Designing a minibinder against a MoaB/Mog domain

The target is a MoaB/Mog domain-containing protein, or one domain of it.

Target sequence: MNTAHVVTVSDGVFHGKREDKSGAALVDVLSRGGFEVGAPEVVPDEAGRISEAVLTAVARGVDLVVTTGGTGLGPRDVTPQTLSALFAYEVPGFGEAMRRAGVAGTPMAALSRSIAGVRDRTLIISVPGSMSGATESLKAVMPVVGHAIQLLHGDTSHS

The site spans the target's helical stretches A47 to R60 and Q81 to L86, together with strand residue R119 and loop residues F87 and D120.

The starting minibinder has 65 residues: NKIRERIIEKLRPIKRKVSEAIVKVEFELKKNPGDGEKREKLKEIAEKLDKMRKKLDRMIQILEQ

Computed backbone of the complex, before any changes:
Amino acid sequence: MNTAHVVTVSDGVFHGKREDKSGAALVDVLSRGGFEVGAPEVVPDEAGRISEAVLTAVARGVDLVVTTGGTGLGPRDVTPQTLSALFAYEVPGFGEAMRRAGVAGTPMAALSRSIAGVRDRTLIISVPGSMSGATESLKAVMPVVGHAIQLLHGDTSHS
Amino acid sequence: NKIRERIIEKLRPIKRKVSEAIVKVEFELKKNPGDGEKREKLKEIAEKLDKMRKKLDRMIQILEQ
């Protein structure tokens, strides 16, 4: 069974101004998708806090990290560039698929800087902060995440 | 219990600073592709920082038990 860790990147949730609806929804999507996943970890929109959470999960051998939030164009939207520095390599097709799914519902999805990449043995996916954007994005790539993890771990079976 | 909490409070900021340093070093590695002496030293620094972060994480995990 693959393991997952959800990181909610949100100043508002971190400071108690909002509920973490997006993080909770992502946990539900992952659990229904067969992942072992706990409660989301909430961090503010700060590169140090994002990197600490992601690197800790990677070091603990988590198969999949999903971050939600910080993917827009605002001055505190630092998730993509923070994660990009940590990737050994990016998997650009994930971002393409997530944006394609989002644009089908709204042209504003084109503004998302969602990305995915690999560090060590962990696949890391960044999705938007809104509940609908986050779940739509993750669902768009869920059909291939399990196989991506198998390939990452050296399992190249063709089934 | 109060002693453990105080130690954790001191360790978490150090772990965050180490994580920030890792991001900076990884960024410098991406700017300097190739196999020069500078790149090899940056790799060594990145490895040492990652080991330090893992040790800090393990210490925090033990104290939280």

All structures and binding changes here are computational predictions, not laboratory observations. Each mutant is made from the running best and compared with it, and edits always name binder residues.

1. Q: The starting design has no reliable placement on the target. I3M/V23L changes its first helix and K54M/Q61M its second. Would this mutant bind less well?

A: No, it is predicted to bind better, and it becomes the running best. It now docks, with L23 nestled among target A47, S51, T82 and L86. Binder M54 meets target A59, M61 meets target R60, and M3 makes no lasting contact. Leucine's extra reach may anchor the helix, though no edit is tested alone.

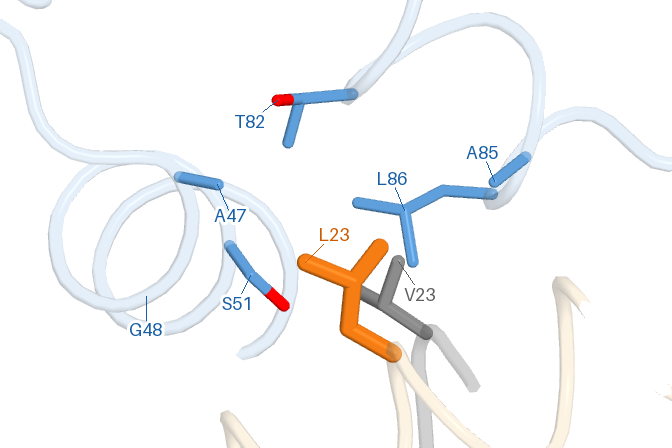
V23L near target A47, S51, T82 and L86, with the old side chain gray, the new one orange and target residues blue. In every panel, a dashed line is a polar contact in that particular model; the text follows the consensus of the predictions, so the two can differ.

2. Q: Binder S19 touches target E52 and has a backbone hydrogen bond with target S51. L23 fills its pocket, K43 has no steady partner, and M61 meets target R60. Rate S19V/L23V/K43E/M61Q as positive, negative or null for affinity.

A: Strongly negative, by prediction. No dependable pose remains, plausibly because positions 23 and 61 revert to their starting residues.

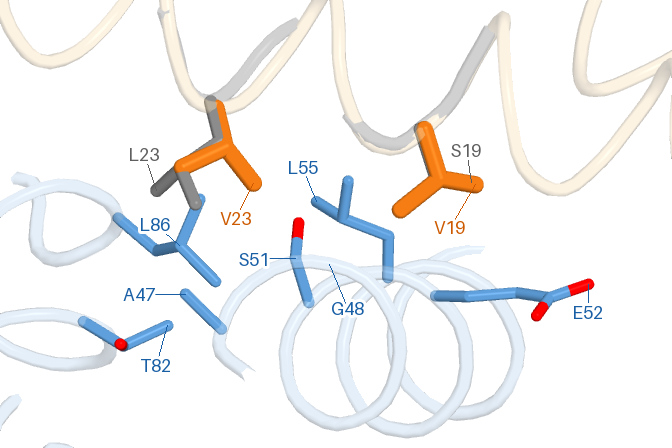
S19V/L23V near target S51, E52, T82 and L86.

3. Q: Besides L23 in its pocket, binder K30 touches target A85 and hydrogen-bonds to the target F87 backbone, while R53 lies against target L55. Is L23I/K30I/R53E affinity-enhancing, affinity-reducing or affinity-neutral?

A: Sharply affinity-reducing in the model, and docking becomes uncertain. Isoleucine cannot supply lysine's side-chain hydrogen bond, which may contribute.

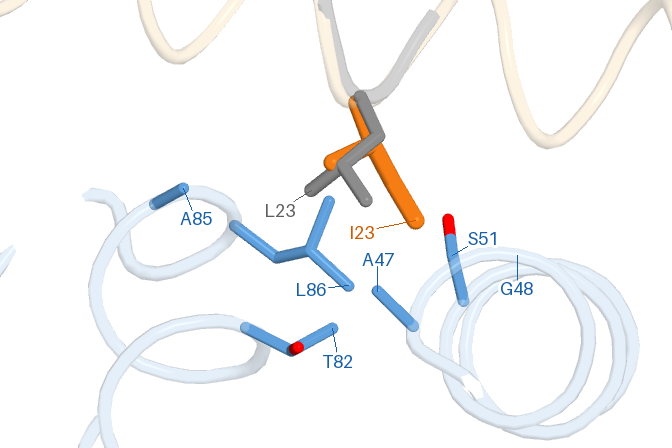
L23I near target A47, S51, T82 and L86.

4. Q: R53, on the binder's second helix, leans on target L55. Is R53F harmful or helpful?

A: Very helpful to predicted binding, and it is kept. The ring covers target L55, T56 and A59, and binder D50 gains a salt bridge to target R119. This largely nonpolar patch probably suits an aromatic ring better than a charge.

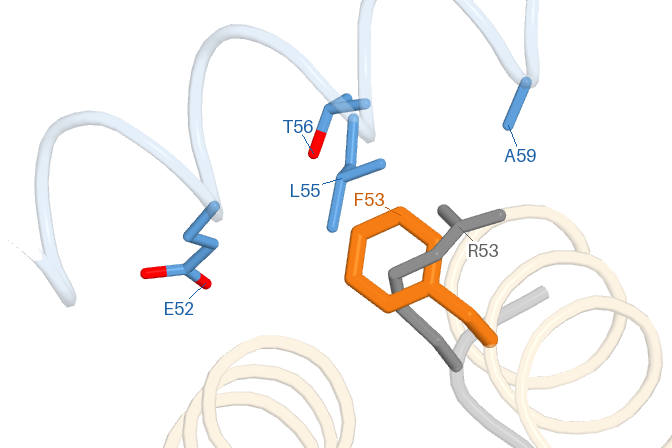
R53F near target L55, T56 and A59.

5. Q: Binder L23 fills the pocket, F53 covers that patch, and M54 grazes target A59. Tighter or looser binding after L23T/F53N/M54W?

A: Far looser, as computed, with no settled pose. Smaller, polar side chains at 23 and 53 likely weaken both hydrophobic anchors.

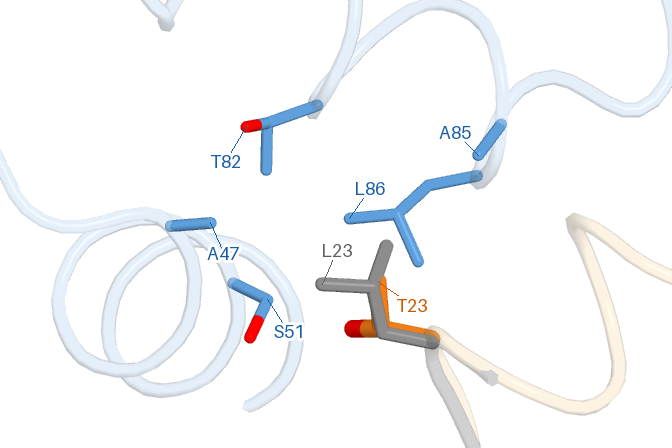
L23T near target A47, T82 and L86.

6. Q: Binder R16 touches target R49 and salt-bridges target E52, while D50 pairs with target R119. R16K/L23I/D50W/F53Y changes these and both anchors. Would it bind less well than the running best?

A: Yes, much less well, the model predicts. K16 loses the bridge but stays near the positive target R49, I23 reaches only target T82 and L86, and binder K15 stops packing against target T56. W50 trades its bridge for contact with target L55, V58 and A59 and a hydrogen bond to target D120. Y53 hydrogen-bonds to target T56 and the E52 backbone. These gains apparently cannot repay the losses.

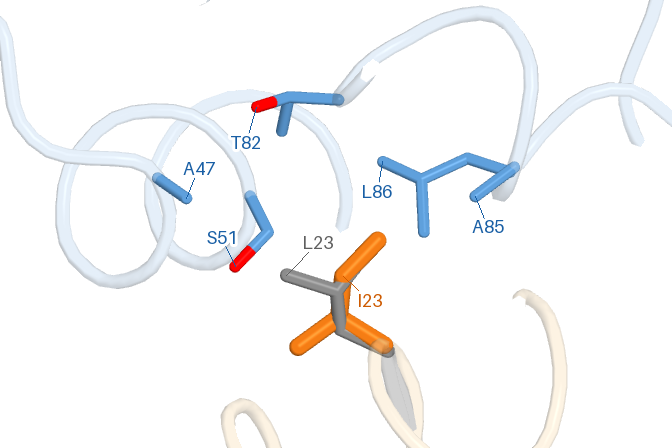
L23I beside target A47, S51, T82 and L86.

7. Q: Binder K15 hydrogen-bonds to target T56, and S19 rests on target E52. Rate K15Y/S19K/L23T/F53H, which also replaces both anchors: positive, negative or null?

A: Heavily negative for expected affinity. The binder cannot be placed with confidence, perhaps again because the anchors turn polar.

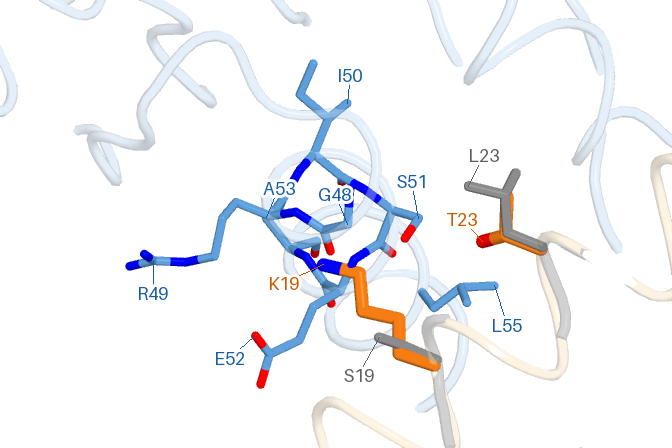
S19K/L23T near target G48, S51, E52 and L55.

8. Q: Binder K24, on the first helix, makes no lasting target contact. Does K24N enhance affinity, reduce it or leave it alone?

A: It reduces predicted affinity. N24 has no steady partner either, so contacts do not explain this. Asparagine's poor helix-forming tendency is one possibility.

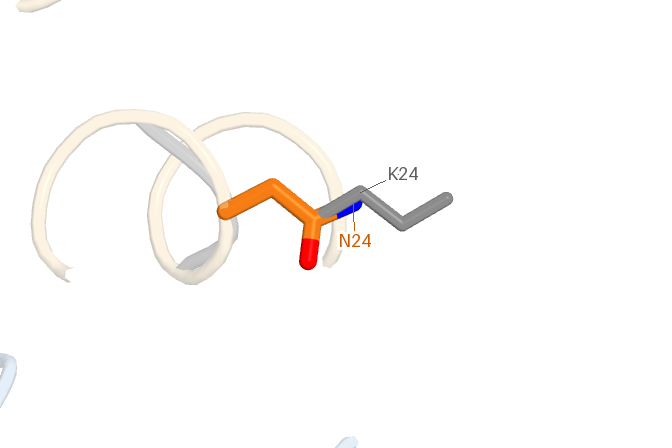
K24N, with no target residue close enough to draw.

9. Q: Binder K15, I22, M54 and M61 meet target T56, L55, A59 and R60 respectively, M54 only faintly. Is K15R/I22V/M54W/M61W harmful or helpful?

A: Harmful, according to the prediction. R15 leaves target T56 to salt-bridge target E52, W54 hydrogen-bonds to the target A59 backbone, and binder E64 pairs with target R60. V22 and W61 keep the same partners. The added bonds may not offset a smaller side chain at 22 or the loss of target T56.

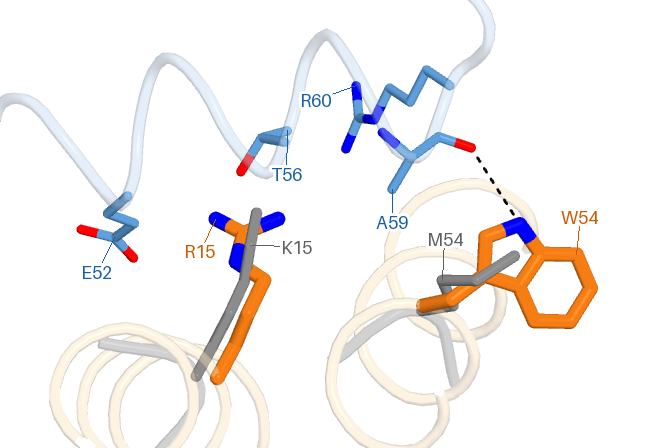
K15R/M54W near target E52, T56, A59 and R60.

10. Q: Binder S19 touches target E52, E47 has no steady contact, and D50 bridges to target R119. Tighter or looser after S19A/E47R/D50E?

A: Tighter, as modelled, and all three edits carry forward. The partners stay the same, although E50 now also lies near the negative target D120. Contacts explain little here, but alanine and glutamate may stabilise the helices better than serine and aspartate.

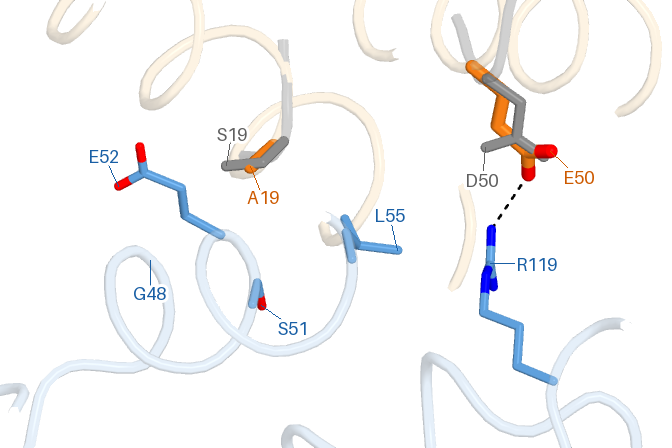
S19A/D50E near target S51, E52 and R119.

11. Q: Binder A19 sits against target E52, E26 and F27 touch target A85, and E26 and E50 both salt-bridge target R119. Would A19L/E26Q/F27I/E50K bind less well?

A: Yes, far less well by prediction, with no trustworthy pose. Removing both acids around target R119 is a likely cause, and leucine may crowd position 19.

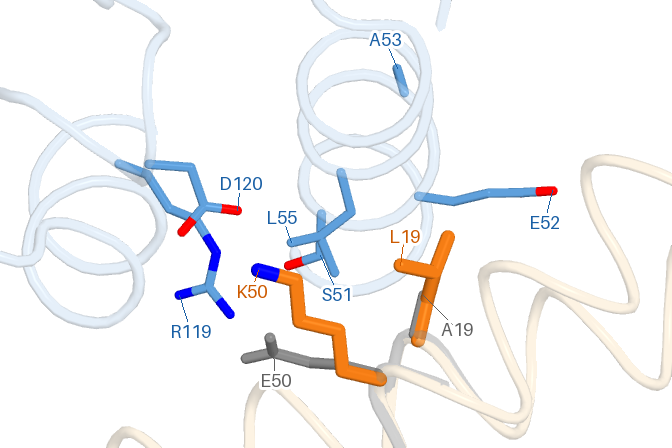
A19L/E50K near target E52, R119 and D120.

12. Q: Binder R12 brushes target E52, L23 occupies the pocket, and D57 salt-bridges target R60, which M61 also touches. Rate R12H/L23I/D57Y/M61E: positive, negative or null?

A: Negative for computed affinity. I23 misses target A47, Y57 spreads over target T56, A59 and R60 without the bridge, and E61 disengages. Among other shifts, binder K15 gains a bridge to target E52 while E26 loses its own to target R119. Extra packing seems a poor trade for pocket fit and the original charge pairs.

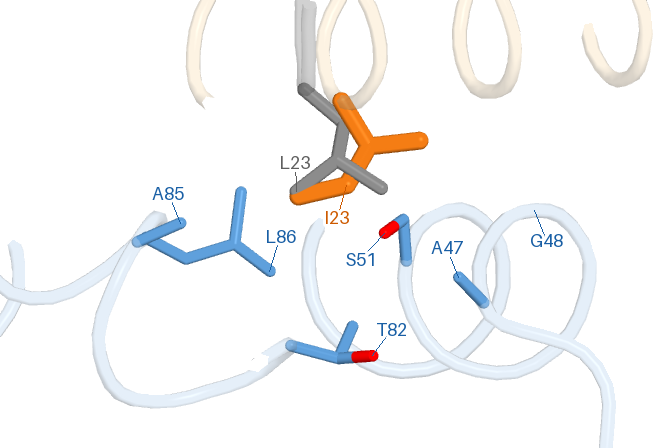
L23I among target A47, S51, T82 and L86.

13. Q: Binder R16 and A19 contact target E52, E20 rests on target G48, and L23 holds the pocket. Categorise R16W/A19Q/E20S/L23M: enhancing, reducing or neutral?

A: It greatly reduces modelled affinity, and no clear docking survives. Losing R16's salt bridge while reshaping its neighbours may unseat the first helix.

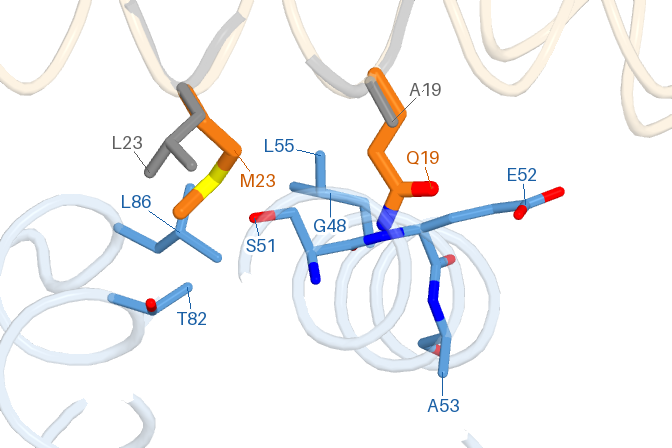
A19Q/L23M near target S51, E52, T82 and L86.

14. Q: Binder R12 skims target E52, K15 bonds to target T56, and I22 lies against target L55. Is R12L/K15I/I22K harmful or helpful?

A: Very harmful in the calculation, leaving the pose unresolved. Plausibly, it sacrifices a hydrogen bond and pushes a charge against a nonpolar surface.

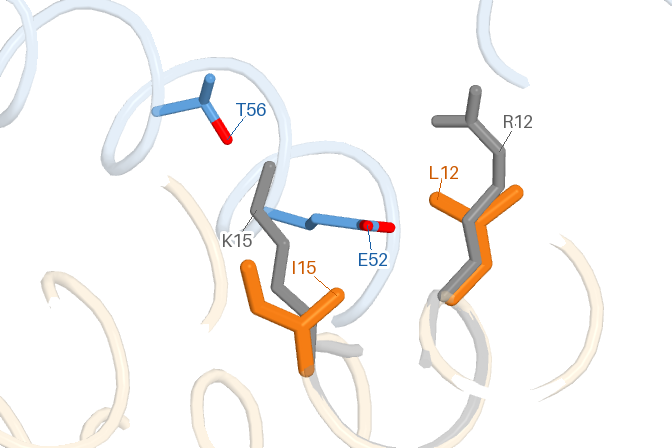
R12L/K15I near target E52 and T56.

15. Q: Binder K15 meets target T56, F27 meets target A85, F53 covers its patch, and M61 meets target R60. Tighter or looser after K15G/F27V/F53P/M61V?

A: Much looser binding is predicted, with no credible placement. Glycine and proline both tend to disrupt helices, probably compounding the loss of the rings.

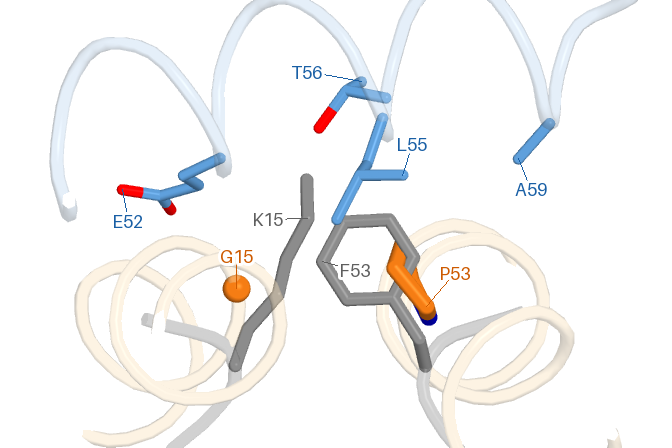
K15G/F53P near target E52, L55, T56 and A59.

16. Q: Binder E26 touches target A85 and bridges to target R119, M54 just reaches target A59, and M61 lies along target R60. Would E26F/M54K/M61E bind less well?

A: Yes, it is expected to. F26 contacts target A85, L86 and R119 but cannot form the bridge. K54 rests on target A59, E61 hardly reaches target R60, and binder K30 loses its hydrogen bond to target F87. The lost polar bonds may outweigh the new packing.

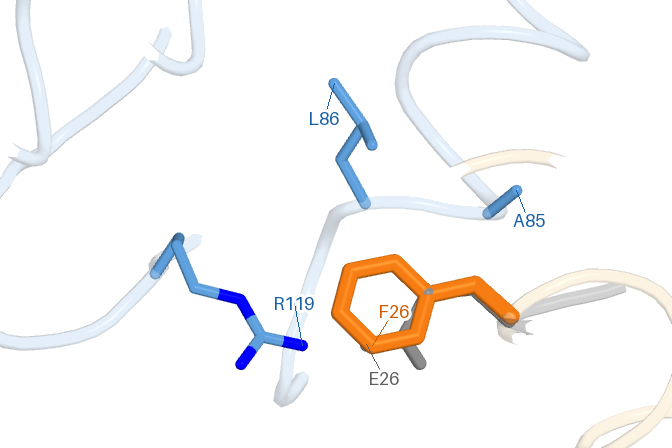
E26F near target A85, L86 and R119.

The best design overall is mutant 10, which carries I3M/S19A/V23L/E47R/D50E/R53F/K54M/Q61M. Its interface is confidently modelled, and it is predicted to bind far better than the start.

Final sequence: NKMRERIIEKLRPIKRKVAEAILKVEFELKKNPGDGEKREKLKEIARKLEKMFMKLDRMIMILEQ

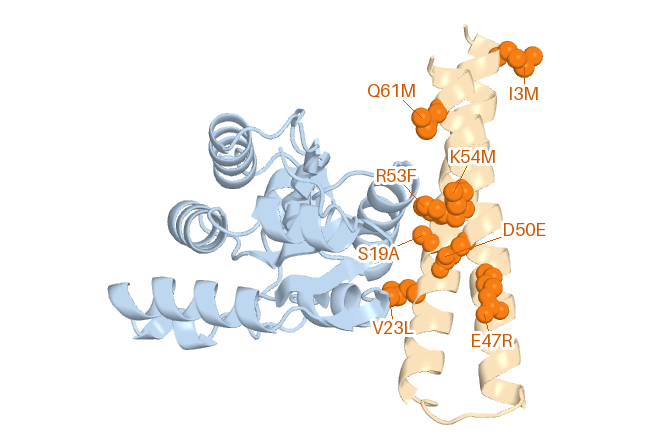
The final complex, with the target pale blue, the binder pale orange and side chains that differ from the start as orange spheres.

What does this target want? The predictions favor two hydrophobic anchors on the binder: leucine at 23, among target A47, S51, T82 and L86, and phenylalanine at 53, over target L55, T56 and A59. Only F53's benefit is isolated. Every mutant replacing L23 fares worse, but each carries other edits too.

Around the anchors, the favored binder has acids at 26 and 50 for target R119, an acid at 57 for target R60, and arginine at 16 for target E52. Its lysines at 15 and 30 hydrogen-bond to target T56 and the F87 backbone. A small residue at 19 and nonpolar side chains at 22, 27 and 61 round out the packing, though these preferences rest on combined edits.

The predictions argue against polar anchors, against trading salt bridges for bulky rings, and against poor helix formers, even at positions that make no steady contact with the target.